Substitutions in a nanobody against a DUF4440 domain-containing protein

The target was a DUF4440 domain-containing protein from Chloroflexota: MDWVRFMNAGDVERLGSLFMPAAVWIPKDEPALEGWGAISGWFQRVFGSYQYQLSVSDPVVRFAGDWAVESARVLTIVAPLDGTESSTHNGAYTIIWRRRDDELWAIDRYIDDSG

The starting nanobody, numbered sequentially along its chain, was: QVQLQESGGGLVMTGGSLRLSCAVSGRTLNIRAMAWFRQAPGKEREFVSGMIWFAGYTYSADSVKDRFTISRDKTKNTVYLQMNSLKPEDTAVYYCAADEGEEVNSHFRLEDFDYWGQGTQVTVSS

Predicted structure:
């Protein structure tokens, strides 16, 4: 799972290879982040302060032409780099994928939910 | 339409390793998942390891999850099964399969797979 692996590594550059330039990320309980510029800014800020560990379960992907919708359950452990207590979150997500001209798939929408 | 050809099977001693390859050809645009299944004599075909194609999500049966790894080479349209710490109970014909369905998940049910290779024999001796 490339996007999970890159999240867990804090690898903003490799995450960027998975997002459409005009992608929109709708975080849980936060304003939408429109475009890779805003999304990458968020990643830079949080990876500067936190280590993320995501575990995905029960993924389902449904395809319609050049579009795909992925839904799954996710367990997220957020560990502050300053050593203070980690937090654990159970949730769900929806990713709307789009097939690019090079036949690779990229994230068009990322939608977080509490489950 | 889609053709699958397994290779890399053979005879190996207990504790040994093998890498199976599955060459994928034809109209591959709509492949959604790839998996390895196996069938031992007198037994039903069973799931071994599988991959949701574009996302790279992988899953292996509990009996092999610490020993077998599925992978792919996107540039060669090839799927691999790395089999380590082989045991006599791993003896079977191994089949590569492809799912072109409009929905895929992490269960990799045998009936969901549309294309199958001819199989490659793996024999693990004591």

All complexes were modeled, so the structures and binding outcomes are predictions, not measurements.

1. With binder Arg32 to Ser engineered into CDR1, the target was predicted to find the nanobody a looser partner. Both side chains packed against target Phe63, and serine removed a positive charge near target Arg99, which should have eased repulsion. However, binder Glu103 lost its salt bridge to target Arg62. That loss may have outweighed both the relief and a new contact between binder Phe54 and target Ala68.

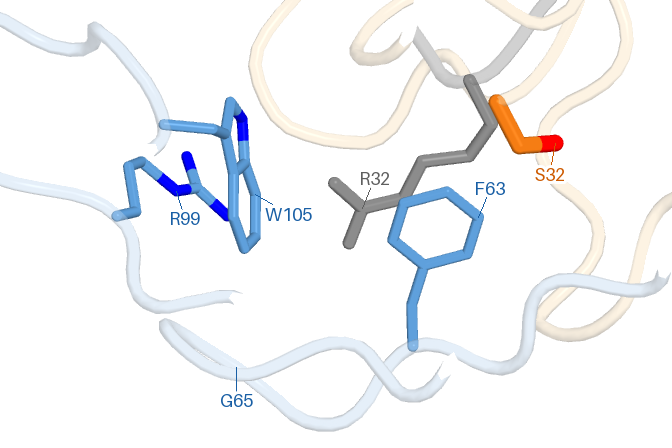
Binder Arg32 to Ser near target Phe63 and Arg99, with the old side chain gray, the new one orange and target residues blue. Here and below, any dashes link polar atoms that lie close in one sampled model; only those that persist from model to model count as bonds in the text.

2. The modeled interface for binder Val104 to Thr, in CDR3, was far worse than that of the parent sequence. Valine had packed against target Val61 and formed a backbone-to-backbone hydrogen bond with it. The mutant could not be placed reliably on the target, so its contacts were unknown. Threonine has nearly the shape of valine but replaces a methyl with a hydroxyl, which suggested that this site disfavored polarity.

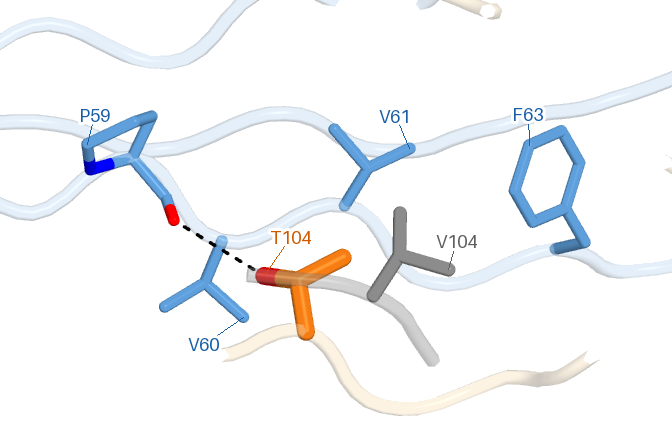
Binder Val104 to Thr, with target Pro59, Val60, Val61 and Phe63.

3. Grafting Phe54 to Met onto CDR2 of the parent sequence left its predicted grip about unchanged. Methionine touched the same hydrophobic patch as phenylalanine, made of target Val61, Phe63, Trp97 and Trp105. A flexible nonpolar chain could apparently stand in for the aromatic ring, but it offered no advantage and was not kept.

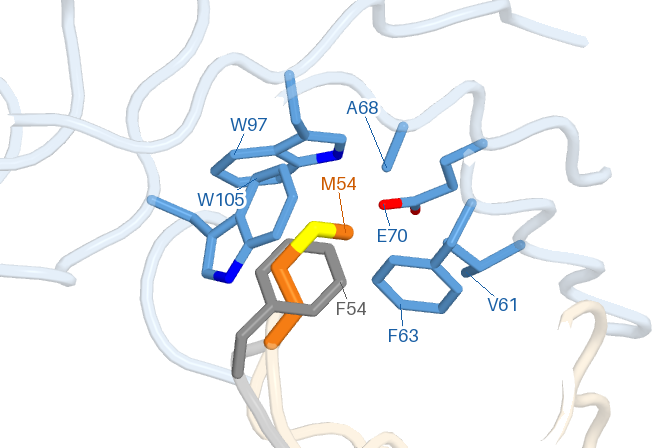
Binder Phe54 to Met, with target Val61, Phe63, Trp97 and Trp105.

4. The binder mutant Tyr57 to Met, also in CDR2, showed a loss of predicted affinity. Tyrosine had lain against target Met1, Val56 and Pro59, whereas methionine reached only Met1. A broad, flat ring can cover several neighbors at once, and the narrower chain probably left too much of this surface uncovered.

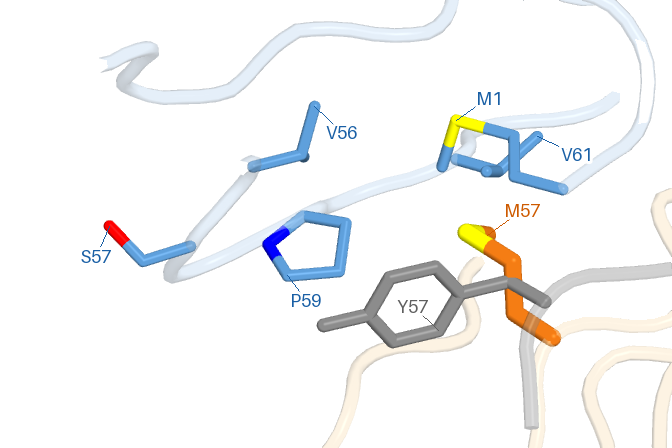
Binder Tyr57 to Met, with target Met1, Val56 and Pro59.

5. Changing binder Phe54 to Leu helped predicted binding, and this mutant became the parent sequence. Leucine kept the contacts with target Phe63, Trp97 and Trp105 but gave up the one with Val61, so added contact at this position did not explain the gain. A compact, branched side chain may simply have fitted the patch more comfortably than a rigid ring.

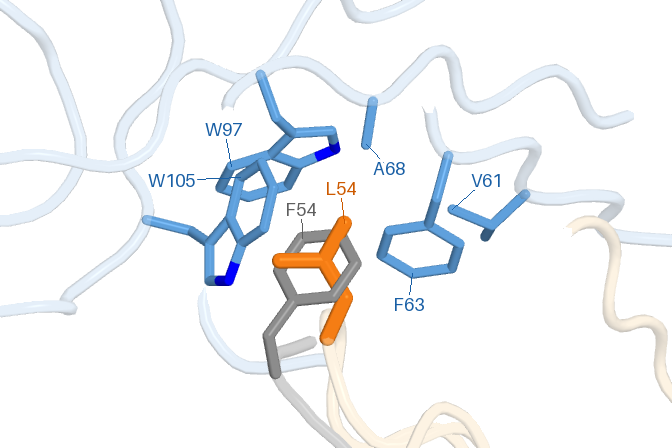
Binder Phe54 to Leu, with target Val61, Phe63, Trp97 and Trp105.

6. Once binder Tyr57 to Ser was introduced, the target was expected to hold the nanobody less tightly. In the model of the Leu54 parent sequence, tyrosine packed against target Met1, Pro59 and Glu70 and formed hydrogen bonds with Trp3, Glu70 and Tyr93. Serine retained only the Met1 contact. It also carries a hydroxyl, but was presumably too short to bring that group to the same partners.

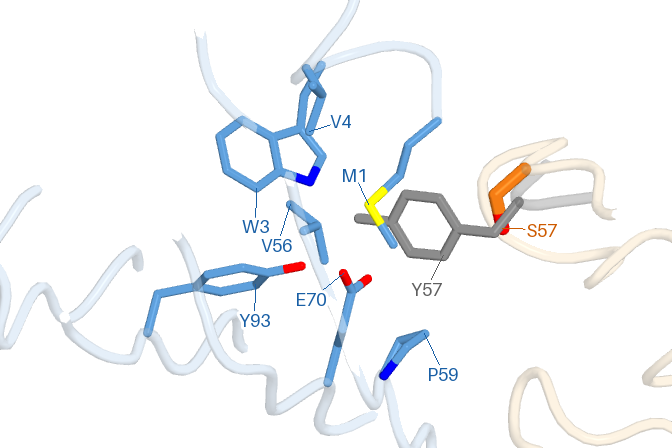
Binder Tyr57 to Ser, with target Met1, Trp3, Pro59, Glu70 and Tyr93.

7. For binder Tyr57 to Ile, the computed interface fell far below that of the parent sequence. Isoleucine touched only target Met1, and its side chain could replace none of the hydrogen bonds to Trp3, Glu70 and Tyr93. New contacts appeared nearby, binder Ile52 with target Val61 and binder Ala55 with target Trp97, suggesting that CDR2 sat differently. They did not make up for the missing tyrosine.

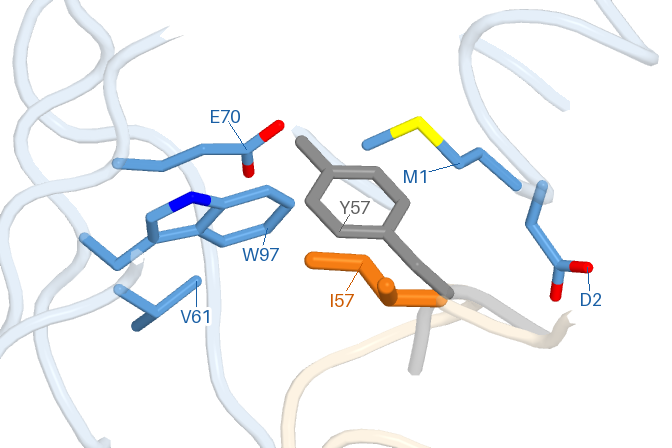
Binder Tyr57 to Ile, with the old binder overlaid on the new pose, near target Met1, Val61, Glu70 and Trp97.

8. Placing Leu29 to Arg in CDR1 of the parent sequence improved its predicted grip, and the substitution was carried forward alongside Leu54. Leucine had only grazed target Arg99 and target Glu103. Arginine formed salt bridges with target Asp66 and target Glu103, packed against Arg99 and made a hydrogen bond with it involving the backbone. It also brought a like charge close to Arg99, but the two acidic partners apparently more than paid for that repulsion.

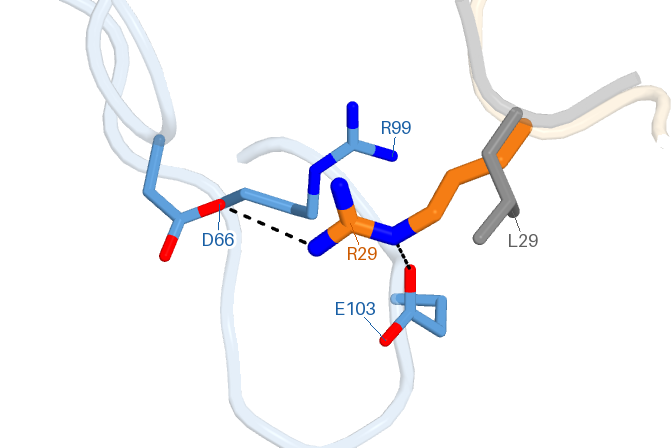
Binder Leu29 to Arg, with target Asp66, Arg99 and Glu103.

9. The binder mutant Glu102 to Trp, in CDR3, roughly matched the parent sequence in predicted affinity and was not adopted. Both residues made a backbone-to-backbone hydrogen bond with target Phe63. Tryptophan added packing against target Arg62, to no evident benefit. The position seemed to contribute through its main chain, which a side-chain substitution can leave intact.

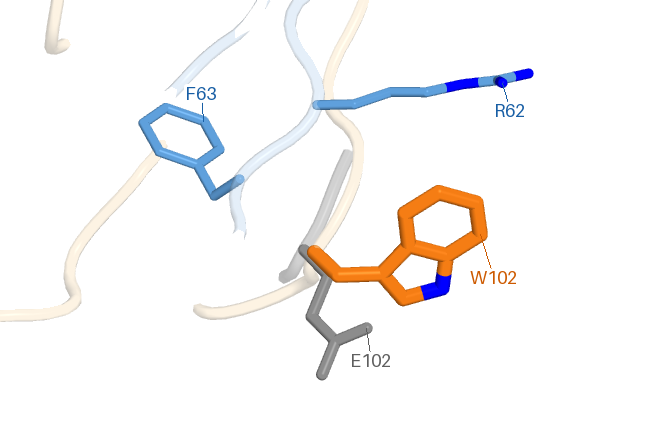
Binder Glu102 to Trp, with target Arg62 and Phe63.

10. The change of binder Tyr57 to Lys hurt predicted binding severely. In the current parent sequence, tyrosine formed hydrogen bonds with target Trp3, Glu70 and Tyr93 and rested against Val4, Val56, Pro59 and Glu70. Lysine might in principle have paired with Glu70, but the mutant gave no dependable model of the complex. A flexible, charged chain was probably a poor replacement for a ring among these nonpolar neighbors.

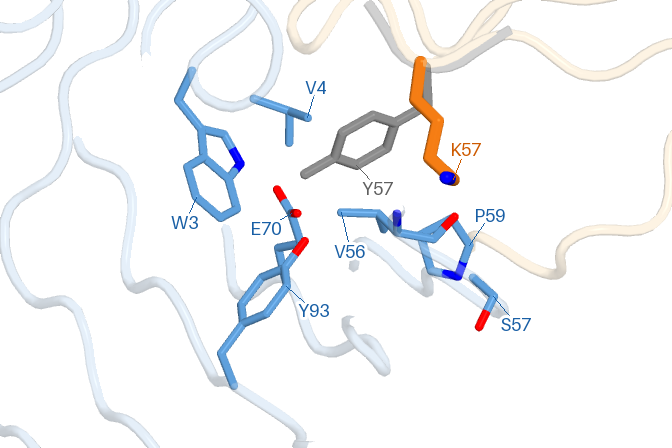
Binder Tyr57 to Lys, with the mutant overlaid on the earlier design's pose, near target Trp3, Val56, Pro59, Glu70 and Tyr93.

11. With binder Leu54 to Thr built in, the nanobody was predicted to be a weaker partner for the target. Threonine still touched target Phe63, Trp97 and Trp105, but it offered less nonpolar surface and put a hydroxyl on a hydrophobic patch, a likely cause of the decline. Elsewhere, binder Ile52 lost contact with target Pro59, while binder Lys74, in the framework, gained a salt bridge to target Asp2.

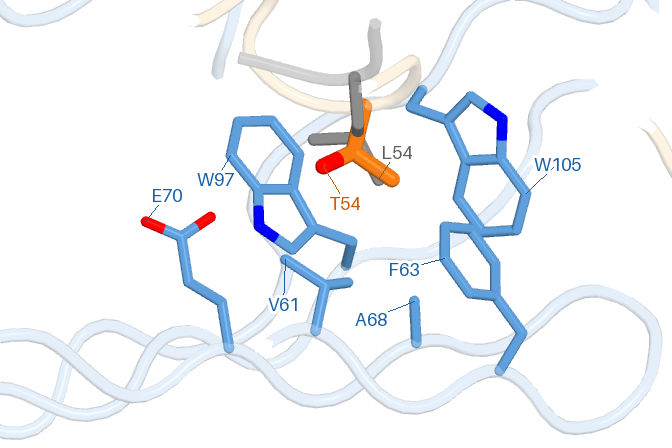
Binder Leu54 to Thr, with target Phe63, Trp97 and Trp105.

12. The interface predicted for binder Val104 to Ser was much poorer than that of the parent sequence. Serine preserved the backbone hydrogen bond with target Val61 but no longer packed against that residue. The backbone bond alone therefore seemed insufficient. Taken with the threonine mutant, this pointed to a need for nonpolar contact beside it.

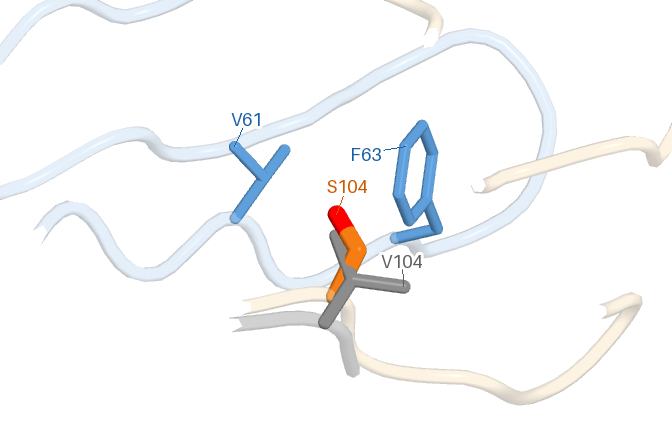
Binder Val104 to Ser, with target Val61 and Phe63.

13. Grafting Tyr57 to Gln onto the parent sequence loosened its modeled hold on the target. Glutamine can both donate and accept hydrogen bonds, yet it reproduced none of those that tyrosine made with target Trp3, Glu70 and Tyr93. Packing against target Val4, Val56, Pro59 and Glu70 gave way to contact with Met1 alone. The site apparently needed a polar group held in place by a ring.

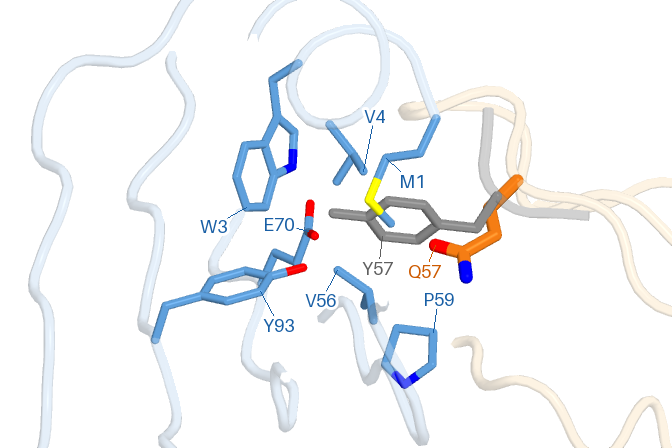
Binder Tyr57 to Gln, with target Met1, Trp3, Val56, Pro59, Glu70 and Tyr93.

14. The binder mutant Val104 to Leu showed a large loss of predicted affinity. The backbone hydrogen bond with target Val61 survived, but leucine packed against target Phe63 instead of Val61, and binder Ile52 and Ser106 both lost contact with target Pro59. Being nonpolar was thus not enough. Leucine is longer and branches farther from the backbone, and it may have pushed the neighboring binder residues out of position.

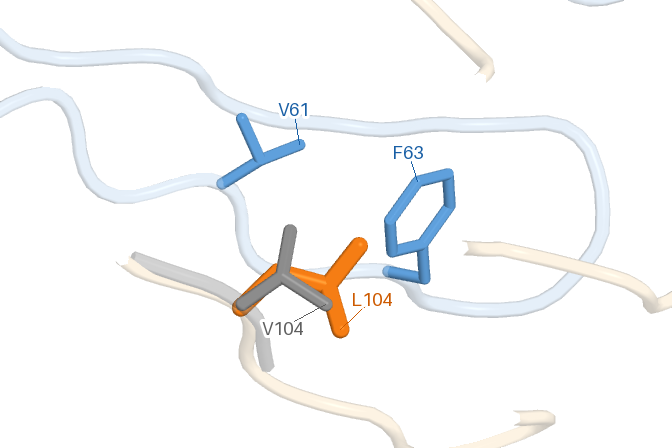
Binder Val104 to Leu, with target Val61 and Phe63.

15. Changing binder Arg29 to Phe hurt binding in the prediction. Phenylalanine kept the packing and the backbone hydrogen bond with target Arg99 and removed the nearby like charge, but it forfeited the salt bridges to target Asp66 and target Glu103. A new salt bridge between binder Lys74 and target Asp2 did not compensate. This supported the inference that arginine was valuable mainly for its charge.

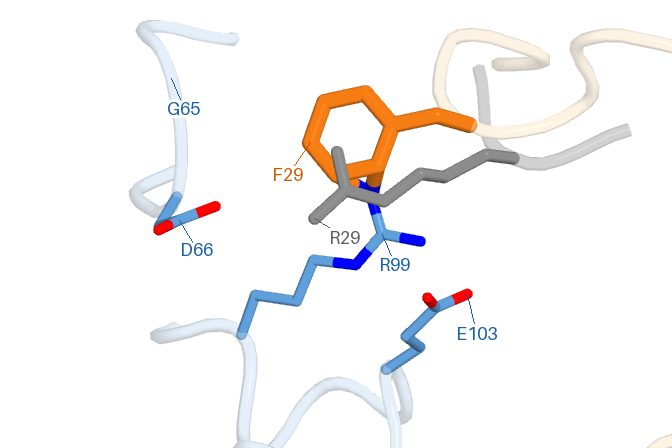
Binder Arg29 to Phe, with target Asp66, Arg99 and Glu103.

16. With binder Asn105 to Ser engineered into CDR3, the target was expected to find the nanobody an essentially unchanged partner. Asparagine and serine each only brushed target Pro59 and Val60. Exchanging one small polar residue for another probably mattered little with so little contact at stake, and Asn105 stayed.

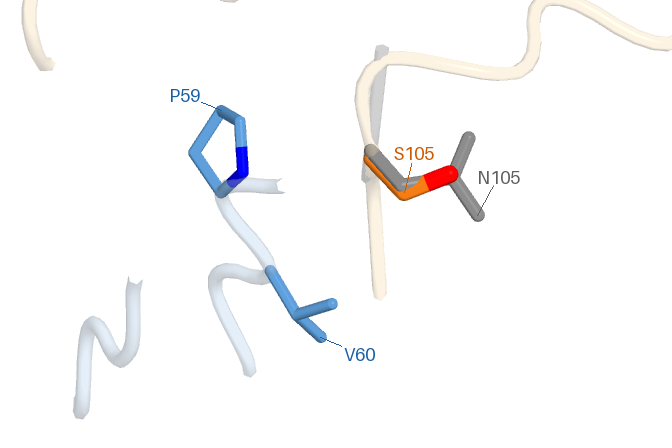
Binder Asn105 to Ser, with target Pro59 and Val60.

17. The computed interface for binder Glu102 to Ile was about equal to that of the parent sequence, which kept its glutamate. The backbone hydrogen bond with target Phe63 persisted, and isoleucine added no contact. Acidic, aromatic and aliphatic residues had now performed alike here, as would be expected if the main chain did the work.

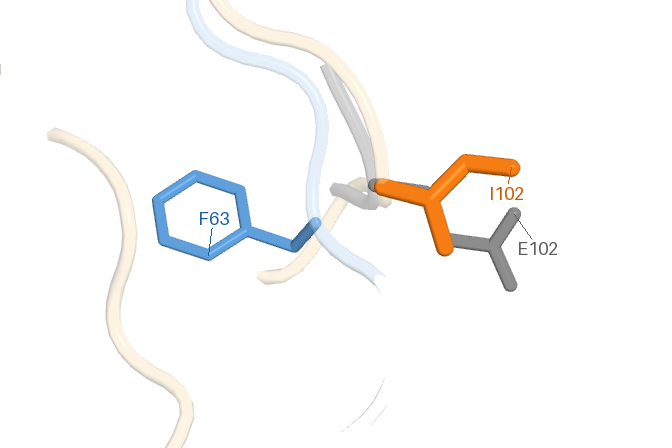
Binder Glu102 to Ile, with target Phe63.

18. Introducing Leu54 to Ile into the parent sequence tightened its predicted grip, and the substitution was kept. Isoleucine held the contacts with target Phe63, Trp97 and Trp105 and regained the one with Val61. Phenylalanine and methionine had also touched all four, so coverage alone was not the explanation. Isoleucine probably combined that reach with a compact, branched shape, and without the polarity of threonine.

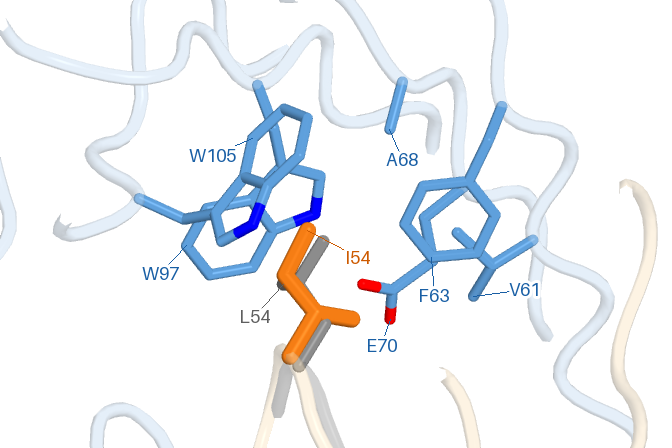
Binder Leu54 to Ile, with target Val61, Phe63, Trp97 and Trp105.

The best design carried Leu29 to Arg and Phe54 to Ile. It was predicted to bind far better than the starting nanobody, with a confidently modeled interface, and its sequence was: QVQLQESGGGLVMTGGSLRLSCAVSGRTRNIRAMAWFRQAPGKEREFVSGMIWIAGYTYSADSVKDRFTISRDKTKNTVYLQMNSLKPEDTAVYYCAADEGEEVNSHFRLEDFDYWGQGTQVTVSS

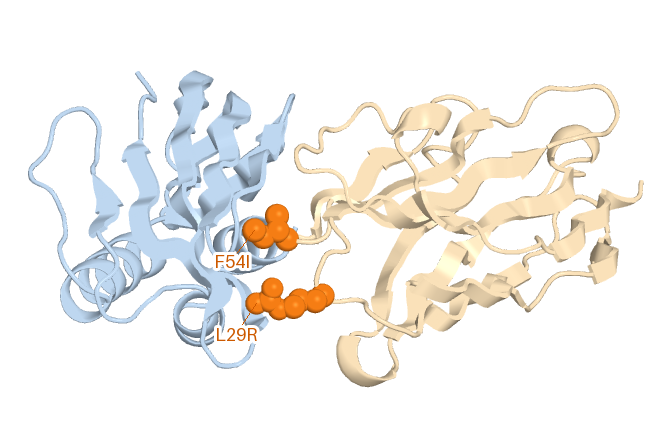
The whole final complex, with the target pale blue, the binder pale orange and the side chains that differ from the start as orange spheres.

The predictions favored a binder that paired with the target strand at Val61 and Phe63, through the backbones of binder Val104 and Glu102. Position 104 needed the small, nonpolar shape of valine, since both polar replacements and the larger leucine were very costly. Position 102 tolerated very different side chains, and position 105 accepted a conservative exchange.

In CDR2, the models favored a branched hydrophobic residue at position 54, best of all isoleucine, against target Val61, Phe63, Trp97 and Trp105. At position 57 they favored tyrosine over every replacement tried, probably because it combined packing around target Val56 and Pro59 with hydrogen bonds to Trp3, Glu70 and Tyr93.

Among the charged positions, the predictions favored binder Arg29 facing target Asp66 and Glu103, and favored keeping binder Arg32, even though both lay near target Arg99. The final model also held salt bridges from binder Glu103 to target Arg62 and from binder Arg72 and Lys74 to target Asp2, although those binder residues were never varied. The changes to avoid, on these predictions, were polar side chains at 54 or 104, extra bulk at 104, loss of the tyrosine at 57, and removal of either CDR1 arginine at 29 or 32.